# Substitutions in an antibody against an Aeromonas cofactor biosynthesis protein

The binder covers a patch of exposed strands and neighboring loops on a dinitrogenase iron-molybdenum cofactor biosynthesis domain-containing protein from Aeromonas. This surface mixes hydrophobic side chains, charged groups and accessible backbone.

Target sequence: MLIAIPVENDRFIPHVARAPIFWLQDASGKRLGYLDAPAGGCKGPLPGSLRQQGVTHLVVRRIGEQMLARMQAAGIDVVYAERGWQPGQPLPSASLTRSDSTRQPAAIVRIRGRS

The binder is an antibody Fv with a heavy chain (HC) and a light chain (LC), each numbered sequentially.

Starting design: VH: EVQLVESGGGLIQPGGSLRLSCVVSGFTISDYGMSWIRQAPGKGLEWVSVIFRRGGTYYADSVKGRFTISRDSSQNTLYLQMNSLRAEDTAVYYCARVNNYLDAWGQGTLVTVSS VL: DIQMTQSPSPLSASVGDRVTITCQASQDINKLLNWYQQKPGKAPKLLIHDASKLAAGVPSRFSGSGSGTDFTFTISSLQPEDIATYYCQQHVTIRLTFGGGTKVEIK

Predicted structure:
């Protein structure tokens, strides 16, 4: 399991498409490196780049519908961080949910098959 | 063929400023991260700075606030602006391409900071 | 920052000798450790990435092993052209750190 977290100056940021760097870790919070984010906009090569690195999970606060679909198509499960969660901590619990008009239920993780 | 050529080194007094250039060929500079590494005479290698593909910049604590990394994609050139130079900044400065590793290096340019 | 401690330095050996250099990280870096060779007056060259993977074109007499905090770099049979300083380097963090270097000399 290789988990990517969008960061700037090692701080978790909510905007996946704007992150200059992805922090990489395992489920326990052990740091496993970083990924230089590829150039490009919302249709850019980020999901493919994450998959090529072996990323299985992406932690977000929120994500747009198009980017979510592209992550799922790349076989990357999206995990929603609870408030206060930071890189270096264990993977956010799937059971935590916050009421928010723009937020997904916490820790919904799906892997789509690929041919 | 990948080539990196540094220039702009020289003798400067403490407190002075100097700009290093690194002209690259055989690749497009914005497709990779780019880094500066330095080596004081008779000493080991020290990482100085990196600029990532989305333009995120990072610095060693010893140079933060004094040095600025930048690039010009139209000229395929990496820069290091060095301000408030100190004697301990005396080194050969290498530029290197970041492709998960420092996989291509220039031959370096010498900066000497001496009163 | 992650500190990298390299030993021995310097090292003298004869042609044909097996040479071993060690590198210790101040914290667990998994296998994210590289080895570079720097010949006198030249830029460093990547030899080994991720503890044990040979870079393209690197002779098979060079090898690396280890994980966690303790790493070993080996030259199985020292050649005259292997006179150089060897550096380990971690890449777990953006703030890269190098070992102090091991200068290898021929007796």
């Amino acid at each position: 399991m290789l988990i990517a977290i969008p960061v700037e100056n090692d701080r978790f940021i909510p905007h996946v498409a704007r992150a200059p760097i992805f922090w990489l870790q395992d489920a326990s919070g052990k740091r496993l490196g970083y990924l230089d984010a590829p150039a490009g906009g919302c249709k850019g090569p980020l999901p493919g780049s994450l998959r090529q690195q072996g990323v299985t999970h992406l932690v977000v606060r929120r994500i747009g519908e198009q980017m979510l679909a592209r992550m799922q198509a790349a076989g990357i499960d999206v995990v929603y961080a609870e408030r206060g969660w930071q890189p270096g901590q264990p993977l956010p619990s799937a059971s935590l949910t916050r009421s928010d008009s723009t937020r997904q239920p916490a820790a919904i993780v799906r892997i789509r098959g690929r041919s | 063929e990948v080539q990196l050529v540094e220039s702009g080194g020289g003798l400067i007094q403490p407190g002075g400023s100097l700009r290093l250039s690194c002209v690259v060929s055989g690749f497009t500079i914005s497709d990779y991260g780019m880094s500066w590494i330095r080596q004081a005479p008779g000493k080991g290698l020290e990482w100085v700075s990196v600029i990532f593909r989305r333009g995120g910049t990072y610095y060693a604590d010893s140079v933060k606030g004094r040095f600025t990394i930048s690039r010009d994609s139209s000229q395929n050139t990496l820069y290091l602006q060095m301000n408030s130079l100190r004697a301990e900044d005396t080194a050969v400065y290498y530029c290197a391409r970041v492709n998960n590793y420092l996989d291509a290096w220039g031959q370096g340019t010498l900066v000497t900071v001496s009163s | 920052d992650i500190q990298m401690t390299q030993s021995p330095s310097p090292l003298s050996a004869s042609v044909g000798d097996r040479v071993t250099i060690t590198c210790q990280a101040s914290q667990d870096i998994n296998k994210l450790l590289n080895w570079y060779q720097q010949k006198p007056g030249k830029a460093p060259k990547l030899l080994i990435h991720d503890a044990s993977k040979l870079a393209a074109g690197v002779p098979s007499r060079f090898s690396g092993s280890g994980s966690g905090t303790d790493f070993t770099f080996t030259i199985s049979s020292l050649q005259p052209e292997d006179i150089a300083t060897y550096y380990c380097q971690q890449h777990v963090t953006i703030r890269l750190t190098f070992g102090g270097g091991t200068k290898v000399e021929i007796k």

None of these antibodies has been made or assayed, and all structures and outcomes are computed predictions. Each candidate is built on the working design, the best so far, and compared with it.

## LC Leu32→Asn + LC His91→Arg + LC Val92→Leu

LC Leu32, in CDR-L1, packs against the target's own Leu32. In CDR-L3, LC His91 grazes target Gly33 and Tyr34, while LC Val92 rests on target Arg31 and hydrogen-bonds to it through its backbone.

This candidate outperforms the start in silico and becomes the working design. LC Asn32 hydrogen-bonds to the backbone of target Leu32, and LC Arg91 to that of target Tyr34, against which it also packs. LC Leu92 gives up the hydrogen bond but covers both target Arg31 and Leu32. Polar side chains plausibly suit this exposed strand backbone, though no single substitution can take the credit.

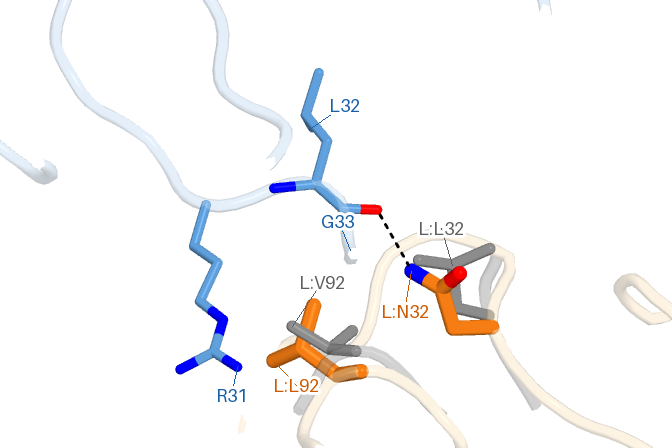
LC Val92→Leu and LC Leu32→Asn beside target Arg31, Leu32 and Gly33, with old side chains gray, new ones orange and target residues blue. Only one of the repeated predictions is pictured each time, with dashes for its possible hydrogen bonds; only those that persist from model to model count as bonds in the text.

## HC Arg53→Tyr + HC Asn100→Val

HC Arg53, in CDR-H2, forms a salt bridge and hydrogen bonds with target Asp36, bonds to the backbone of target Ala37 and packs on target Pro38. HC Asn100, in CDR-H3, only brushes target Leu35 and Gln53.

The pair underperforms in silico by a wide margin. HC Tyr53 lies against target Pro38 and Ala39 and bonds to the Gly40 backbone, while HC Val100 packs on target Leu35. A neutral ring cannot replace the charge pairing with target Asp36, a likely cost, although the valine may also contribute.

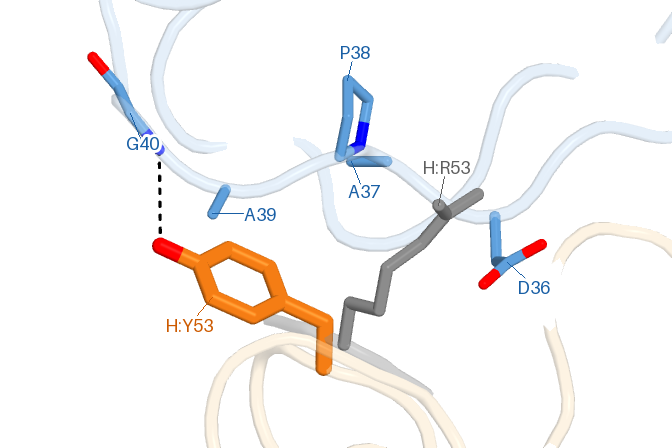
HC Arg53→Tyr beside the target stretch from Asp36 to Gly40.

## HC Arg54→Asn + LC Asn30→Arg

HC Arg54 hydrogen-bonds to the backbone of target Val16, Ala17, Ala19 and Pro38, and packs on target Ala17, Pro20 and Ala37. LC Asn30 sits against target Leu32.

In silico, the candidate badly underperforms, and no reliable binding arrangement emerges. Arginine's long side chain ends in a fan of hydrogen-bond donors, and asparagine is probably too short to link the same backbone groups. The LC substitution could be harmful too.

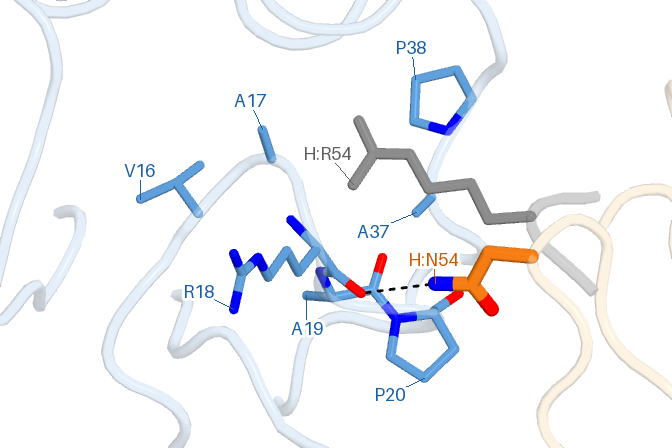
HC Arg54→Asn among target Val16 to Pro20, Ala37 and Pro38.

## HC Ser30→Ala

HC Ser30, in CDR-H1, makes only glancing contact with target Ala39.

Removing its hydroxyl leaves the candidate level with the working design in silico, and the substitution is not kept. The alanine has no lasting target contact, suggesting a peripheral position. Elsewhere, HC Arg53 loses hydrogen bonds and packing with target Asp36 while HC Asn100 gains a bond to that residue's backbone, so some rearrangement here appears tolerable.

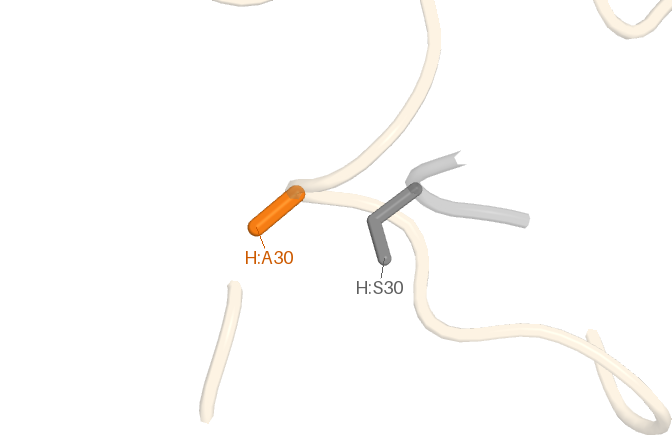
HC Ser30→Ala, with no target residue near enough to draw.

## HC Arg53→His + HC Arg54→Trp

These adjacent arginines together engage target Asp36 to Pro38, and HC Arg54 also reaches the backbone around target Ala17.

With both replaced, the candidate heavily underperforms in silico and cannot be placed on the target with confidence. Histidine is shorter and mostly uncharged, while tryptophan is bulky and offers little hydrogen bonding. The rings probably cannot reproduce the arginines' polar network.

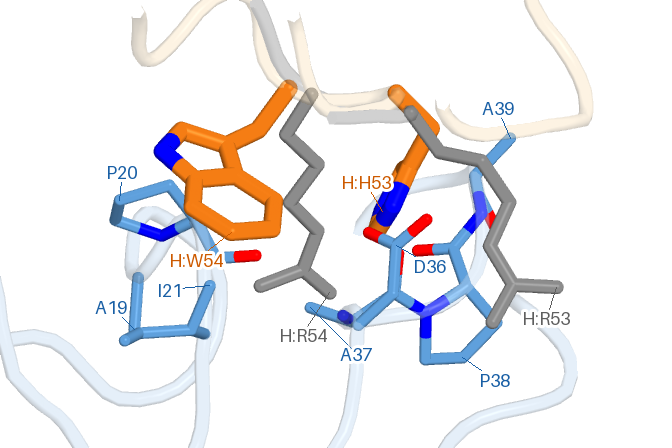
HC Arg54→Trp and HC Arg53→His, overlaid on the earlier pose, near target Ala19 to Ile21 and Asp36 to Ala39.

## LC Arg91→Val

LC Arg91 packs on target Tyr34 and hydrogen-bonds to its backbone.

The valine candidate performs about the same in silico, so the arginine stays. LC Val91 scarcely reaches target Tyr34 and cannot make the side-chain hydrogen bond. That bond therefore seems dispensable, and the earlier gain may owe more to LC Asn32 or LC Leu92.

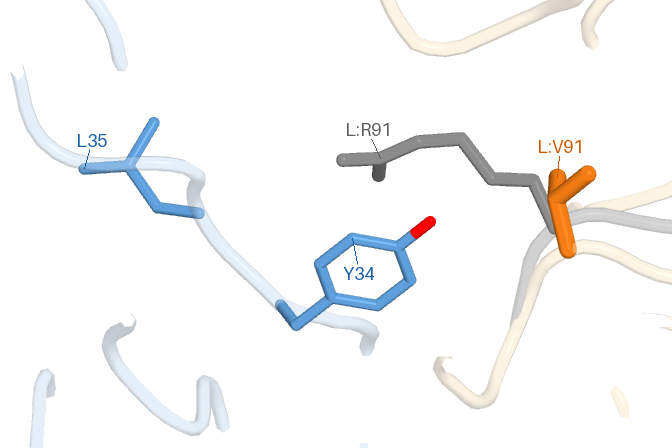
LC Arg91→Val next to target Tyr34 and Leu35.

## HC Arg53→Lys + LC Arg91→Lys + LC Leu92→Trp

HC Arg53 pairs with target Asp36, LC Arg91 contacts target Tyr34, and LC Leu92 covers target Arg31 and Leu32.

This combination underperforms severely in silico, leaving the binding arrangement uncertain. Lysine keeps the charge but lacks arginine's flat, branched hydrogen-bonding head. Since LC position 91 tolerates valine, suspicion falls mainly on HC Lys53 or on crowding by LC Trp92.

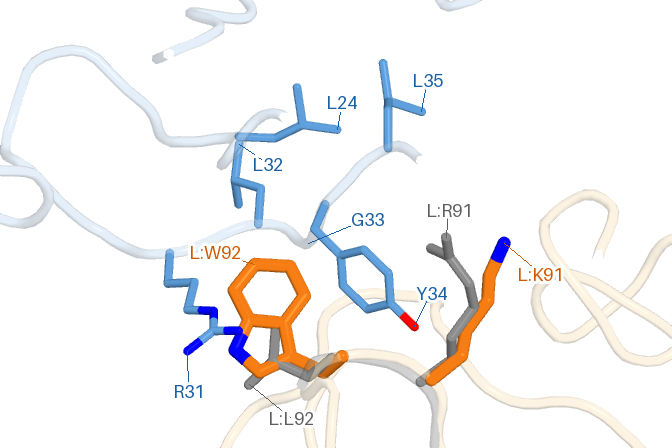
LC Leu92→Trp and LC Arg91→Lys, superimposed on the earlier pose, beside target Leu24 and Arg31 to Leu35.

## LC Ile94→Asn

LC Ile94, in CDR-L3, rests on the hydrophobic pair of target Ile21 and Tyr34.

The result is a tie in silico, and the working design stands. LC Asn94 touches only target Tyr34, and the antibody shifts: HC Phe52 leaves target Tyr34 and Asp36, while HC Asp31 meets target Ala39 and HC Arg54 engages target Arg18. These gains may offset the losses.

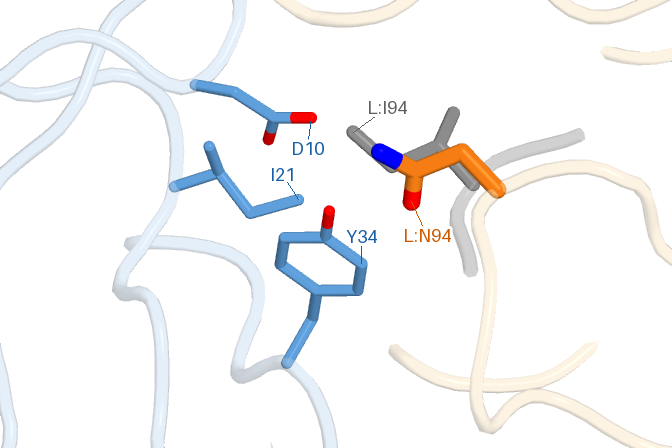
LC Ile94→Asn near target Asp10, Ile21 and Tyr34.

## HC Arg53→Lys + HC Tyr58→Lys + LC Asn30→Arg

HC Arg53 holds the salt bridge to target Asp36. HC Tyr58 skims target Glu8, Asn9, Pro20 and Ile21, and LC Asn30 packs on target Leu32.

The candidate underperforms in silico by a large margin, with no dependable model of the complex. Lysine may again be a poor stand-in for HC Arg53. However, LC Arg30 also appeared in an earlier loss and could be repelled by target Lys30 and Arg31, so the cause remains open.

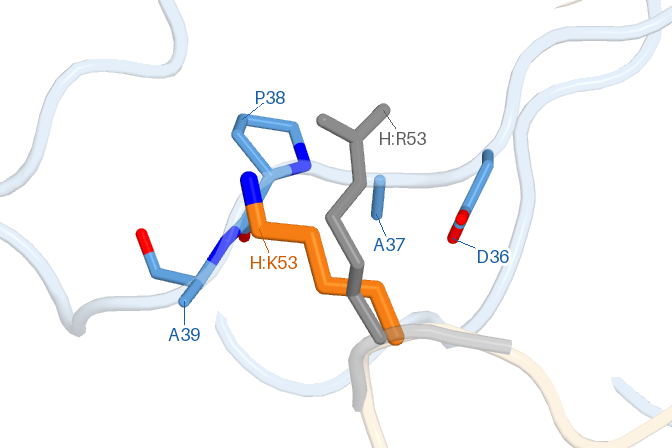
HC Arg53→Lys, laid onto the earlier pose, beside target Asp36 to Ala39.

## HC Gly56→Ala

HC Gly56, in CDR-H2, has no side chain and only just reaches target Pro20.

Alanine outperforms glycine in silico and joins the working design. Its methyl group packs on target Pro20, probably filling a small gap against the nonpolar ring, and it may also steady the loop. HC Arg54 loses its bond to target Val16 and its packing on target Ala17, yet the net effect is favorable.

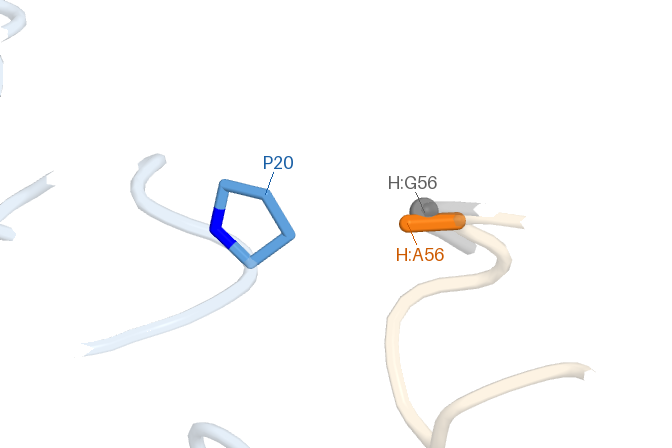
HC Gly56→Ala facing target Pro20.

## HC Phe52→Asn + LC Ile94→Phe

HC Phe52 lies across target Ile21, Tyr34 and Asp36. LC Ile94 shares the first two of those partners.

In silico, this pair falls far behind, underperforming the working design. LC Phe94 keeps the isoleucine's partners, but HC Asn52 merely grazes target Pro20 and Ile21. The antibody moves, and HC Arg53 loses hydrogen bonds and packing with target Asp36, despite a new salt bridge from HC Arg54 to target Glu8. Losing nonpolar cover at HC position 52 is a plausible cause, though it is not isolated.

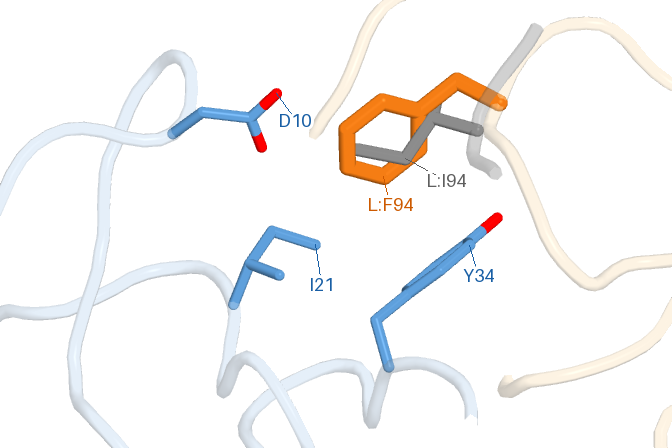
LC Ile94→Phe alongside target Asp10, Ile21 and Tyr34.

## HC Tyr58→Thr + LC Asp28→Trp

HC Tyr58 lightly touches target Asn9 and Ile21. LC Asp28, in CDR-L1, forms a salt bridge with target Lys30.

The candidate substantially underperforms in silico, and its placement on the target is unresolved. Tryptophan removes the negative charge facing a basic stretch and adds bulk, which may explain the drop. The smaller HC Thr58 could share the blame.

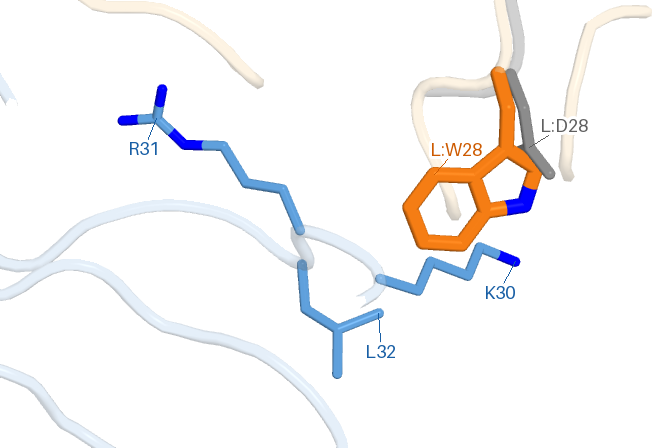
LC Asp28→Trp, overlaid on the earlier pose, near target Lys30, Arg31 and Leu32.

## HC Arg54→Ile + HC Asn100→Arg + LC Ile94→Met

HC Arg54 now bonds to the backbone of target Ala17, Pro38 and Gly40 and packs on target Pro20 and Ala37. HC Asn100 brushes target Leu35 and Gln53, and LC Ile94 contacts target Ile21 and Tyr34.

Together, the substitutions underperform sharply in silico and yield no trustworthy pose. Isoleucine's side chain cannot donate hydrogen bonds, so losing the HC Arg54 network is the leading explanation, with the other two substitutions untested on their own.

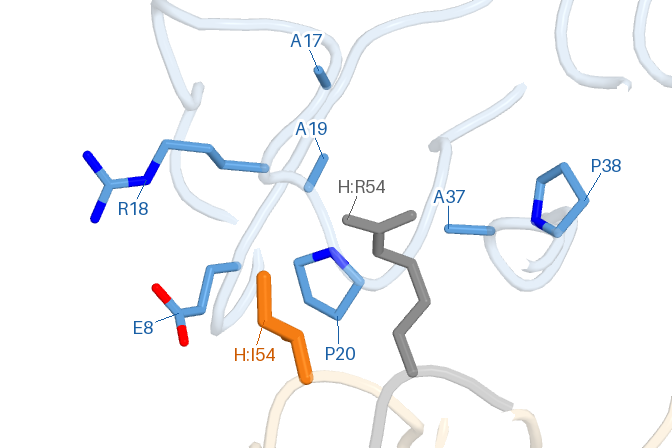
HC Arg54→Ile near target Glu8, Ala17 to Pro20, Ala37 and Pro38.

## HC Phe52→Val + HC Ala56→Val + LC Arg91→Trp

HC Phe52 covers target Ile21, Tyr34 and Asp36, HC Ala56 meets target Pro20, and LC Arg91 packs on and bonds to target Tyr34.

This candidate roughly matches the working design in silico and is set aside. HC Val52 retains only target Asp36, HC Val56 still meets target Pro20, and LC Trp91 packs on target Tyr34. A ring at HC position 52 thus seems unnecessary in this combination, perhaps because the other nonpolar side chains compensate.

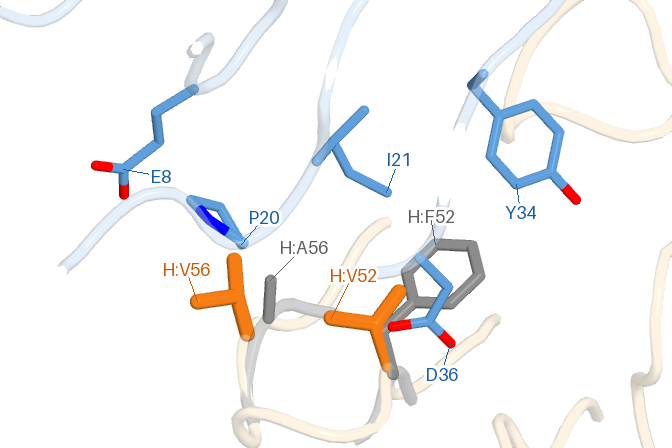
HC Phe52→Val and HC Ala56→Val near target Glu8, Pro20, Ile21, Tyr34 and Asp36.

## LC Ile94→Tyr

The isoleucine at LC position 94 lies against target Ile21 and Tyr34.

Tyrosine makes no appreciable difference in silico and is not adopted. It packs on the same residues, so the site apparently has room for a ring without rewarding it. This also points toward HC Asn52 as the likelier problem in the candidate carrying LC Phe94.

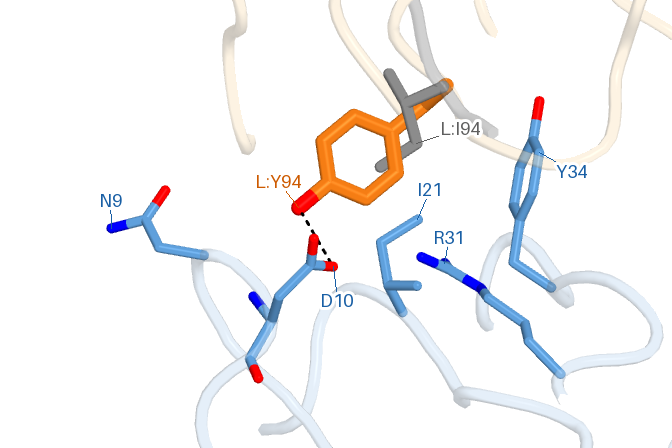
LC Ile94→Tyr among target Asn9, Asp10, Ile21, Arg31 and Tyr34.

## HC Val98→Asn + LC Ile94→Pro

HC Val98, in CDR-H3, has no persistent target contact, while LC Ile94 packs on target Ile21 and Tyr34.

The pair outperforms the working design in silico, and both substitutions are carried forward. LC Pro94 keeps only target Tyr34, but neighboring LC Thr93 now packs on target Arg31. HC Asn98 likewise makes no steady contact. Proline may hold CDR-L3 in a useful shape, but the contacts do not clearly explain the gain or assign it to either substitution.

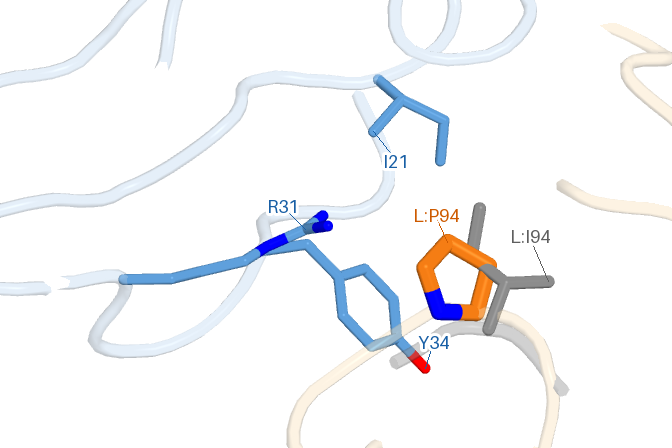
LC Ile94→Pro beside target Ile21, Arg31 and Tyr34.

## HC Ile29→Val

HC Ile29, in CDR-H1, makes no sustained contact with the target.

Shortening it leaves performance essentially unchanged in silico, so the isoleucine remains. The valine makes no steady contact either, consistent with a conservative change outside the interface.

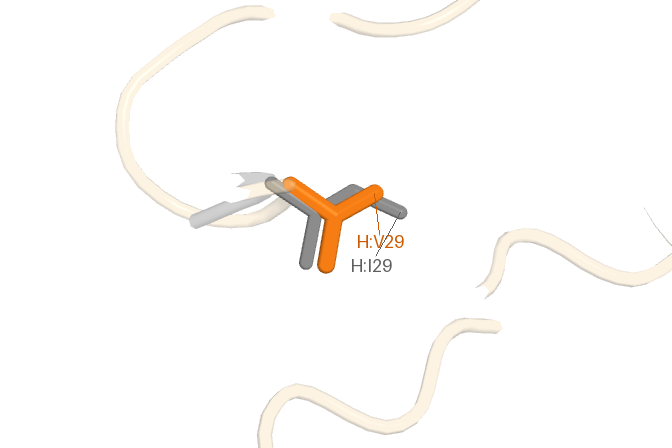
HC Ile29→Val, with no target residue within drawing distance.

## The final design and what the target favors

The best design carries HC Gly56→Ala + HC Val98→Asn + LC Leu32→Asn + LC His91→Arg + LC Val92→Leu + LC Ile94→Pro. It greatly outperforms the start in silico, and its interface is predicted with confidence.

Final design: VH: EVQLVESGGGLIQPGGSLRLSCVVSGFTISDYGMSWIRQAPGKGLEWVSVIFRRGATYYADSVKGRFTISRDSSQNTLYLQMNSLRAEDTAVYYCARNNNYLDAWGQGTLVTVSS VL: DIQMTQSPSPLSASVGDRVTITCQASQDINKNLNWYQQKPGKAPKLLIHDASKLAAGVPSRFSGSGSGTDFTFTISSLQPEDIATYYCQQRLTPRLTFGGGTKVEIK

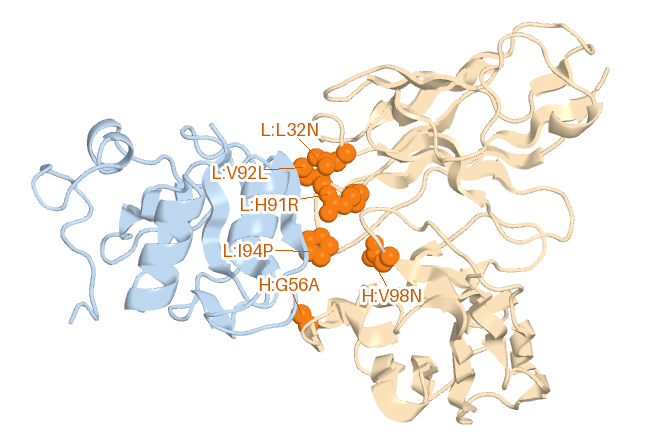
The whole final complex, with the target pale blue, the binder pale orange and side chains that differ from the start shown as orange spheres.

The predictions favor an interface centered on CDR-H2. HC Arg53 supplies a positive partner for target Asp36, and HC Arg54 supplies long-reaching donors for the backbone around target Ala17, Ala19, Pro38 and Gly40. Every candidate replacing either arginine fares much worse, although each also carries another substitution. Nonpolar side chains suit HC position 52, near target Ile21, Tyr34 and Asp36, and HC position 56, where alanine against target Pro20 gives the only gain traced to a single substitution.

On the LC, the predictions favor an acid at position 28 opposite target Lys30, asparagine at 32 for the strand backbone, and leucine at 92 over target Arg31 and Leu32. LC positions 91 and 94, beside target Tyr34, accept varied side chains, with LC Pro94 favored in company with HC Asn98.

The changes to avoid, on this computed evidence, are above all replacements of the CDR-H2 arginines, even lysine at HC position 53. Asparagine at HC position 52, lysine or threonine at HC position 58, arginine at LC position 30 and tryptophan at LC position 28 or 92 also warrant caution, since they appear only in combinations that strongly underperform.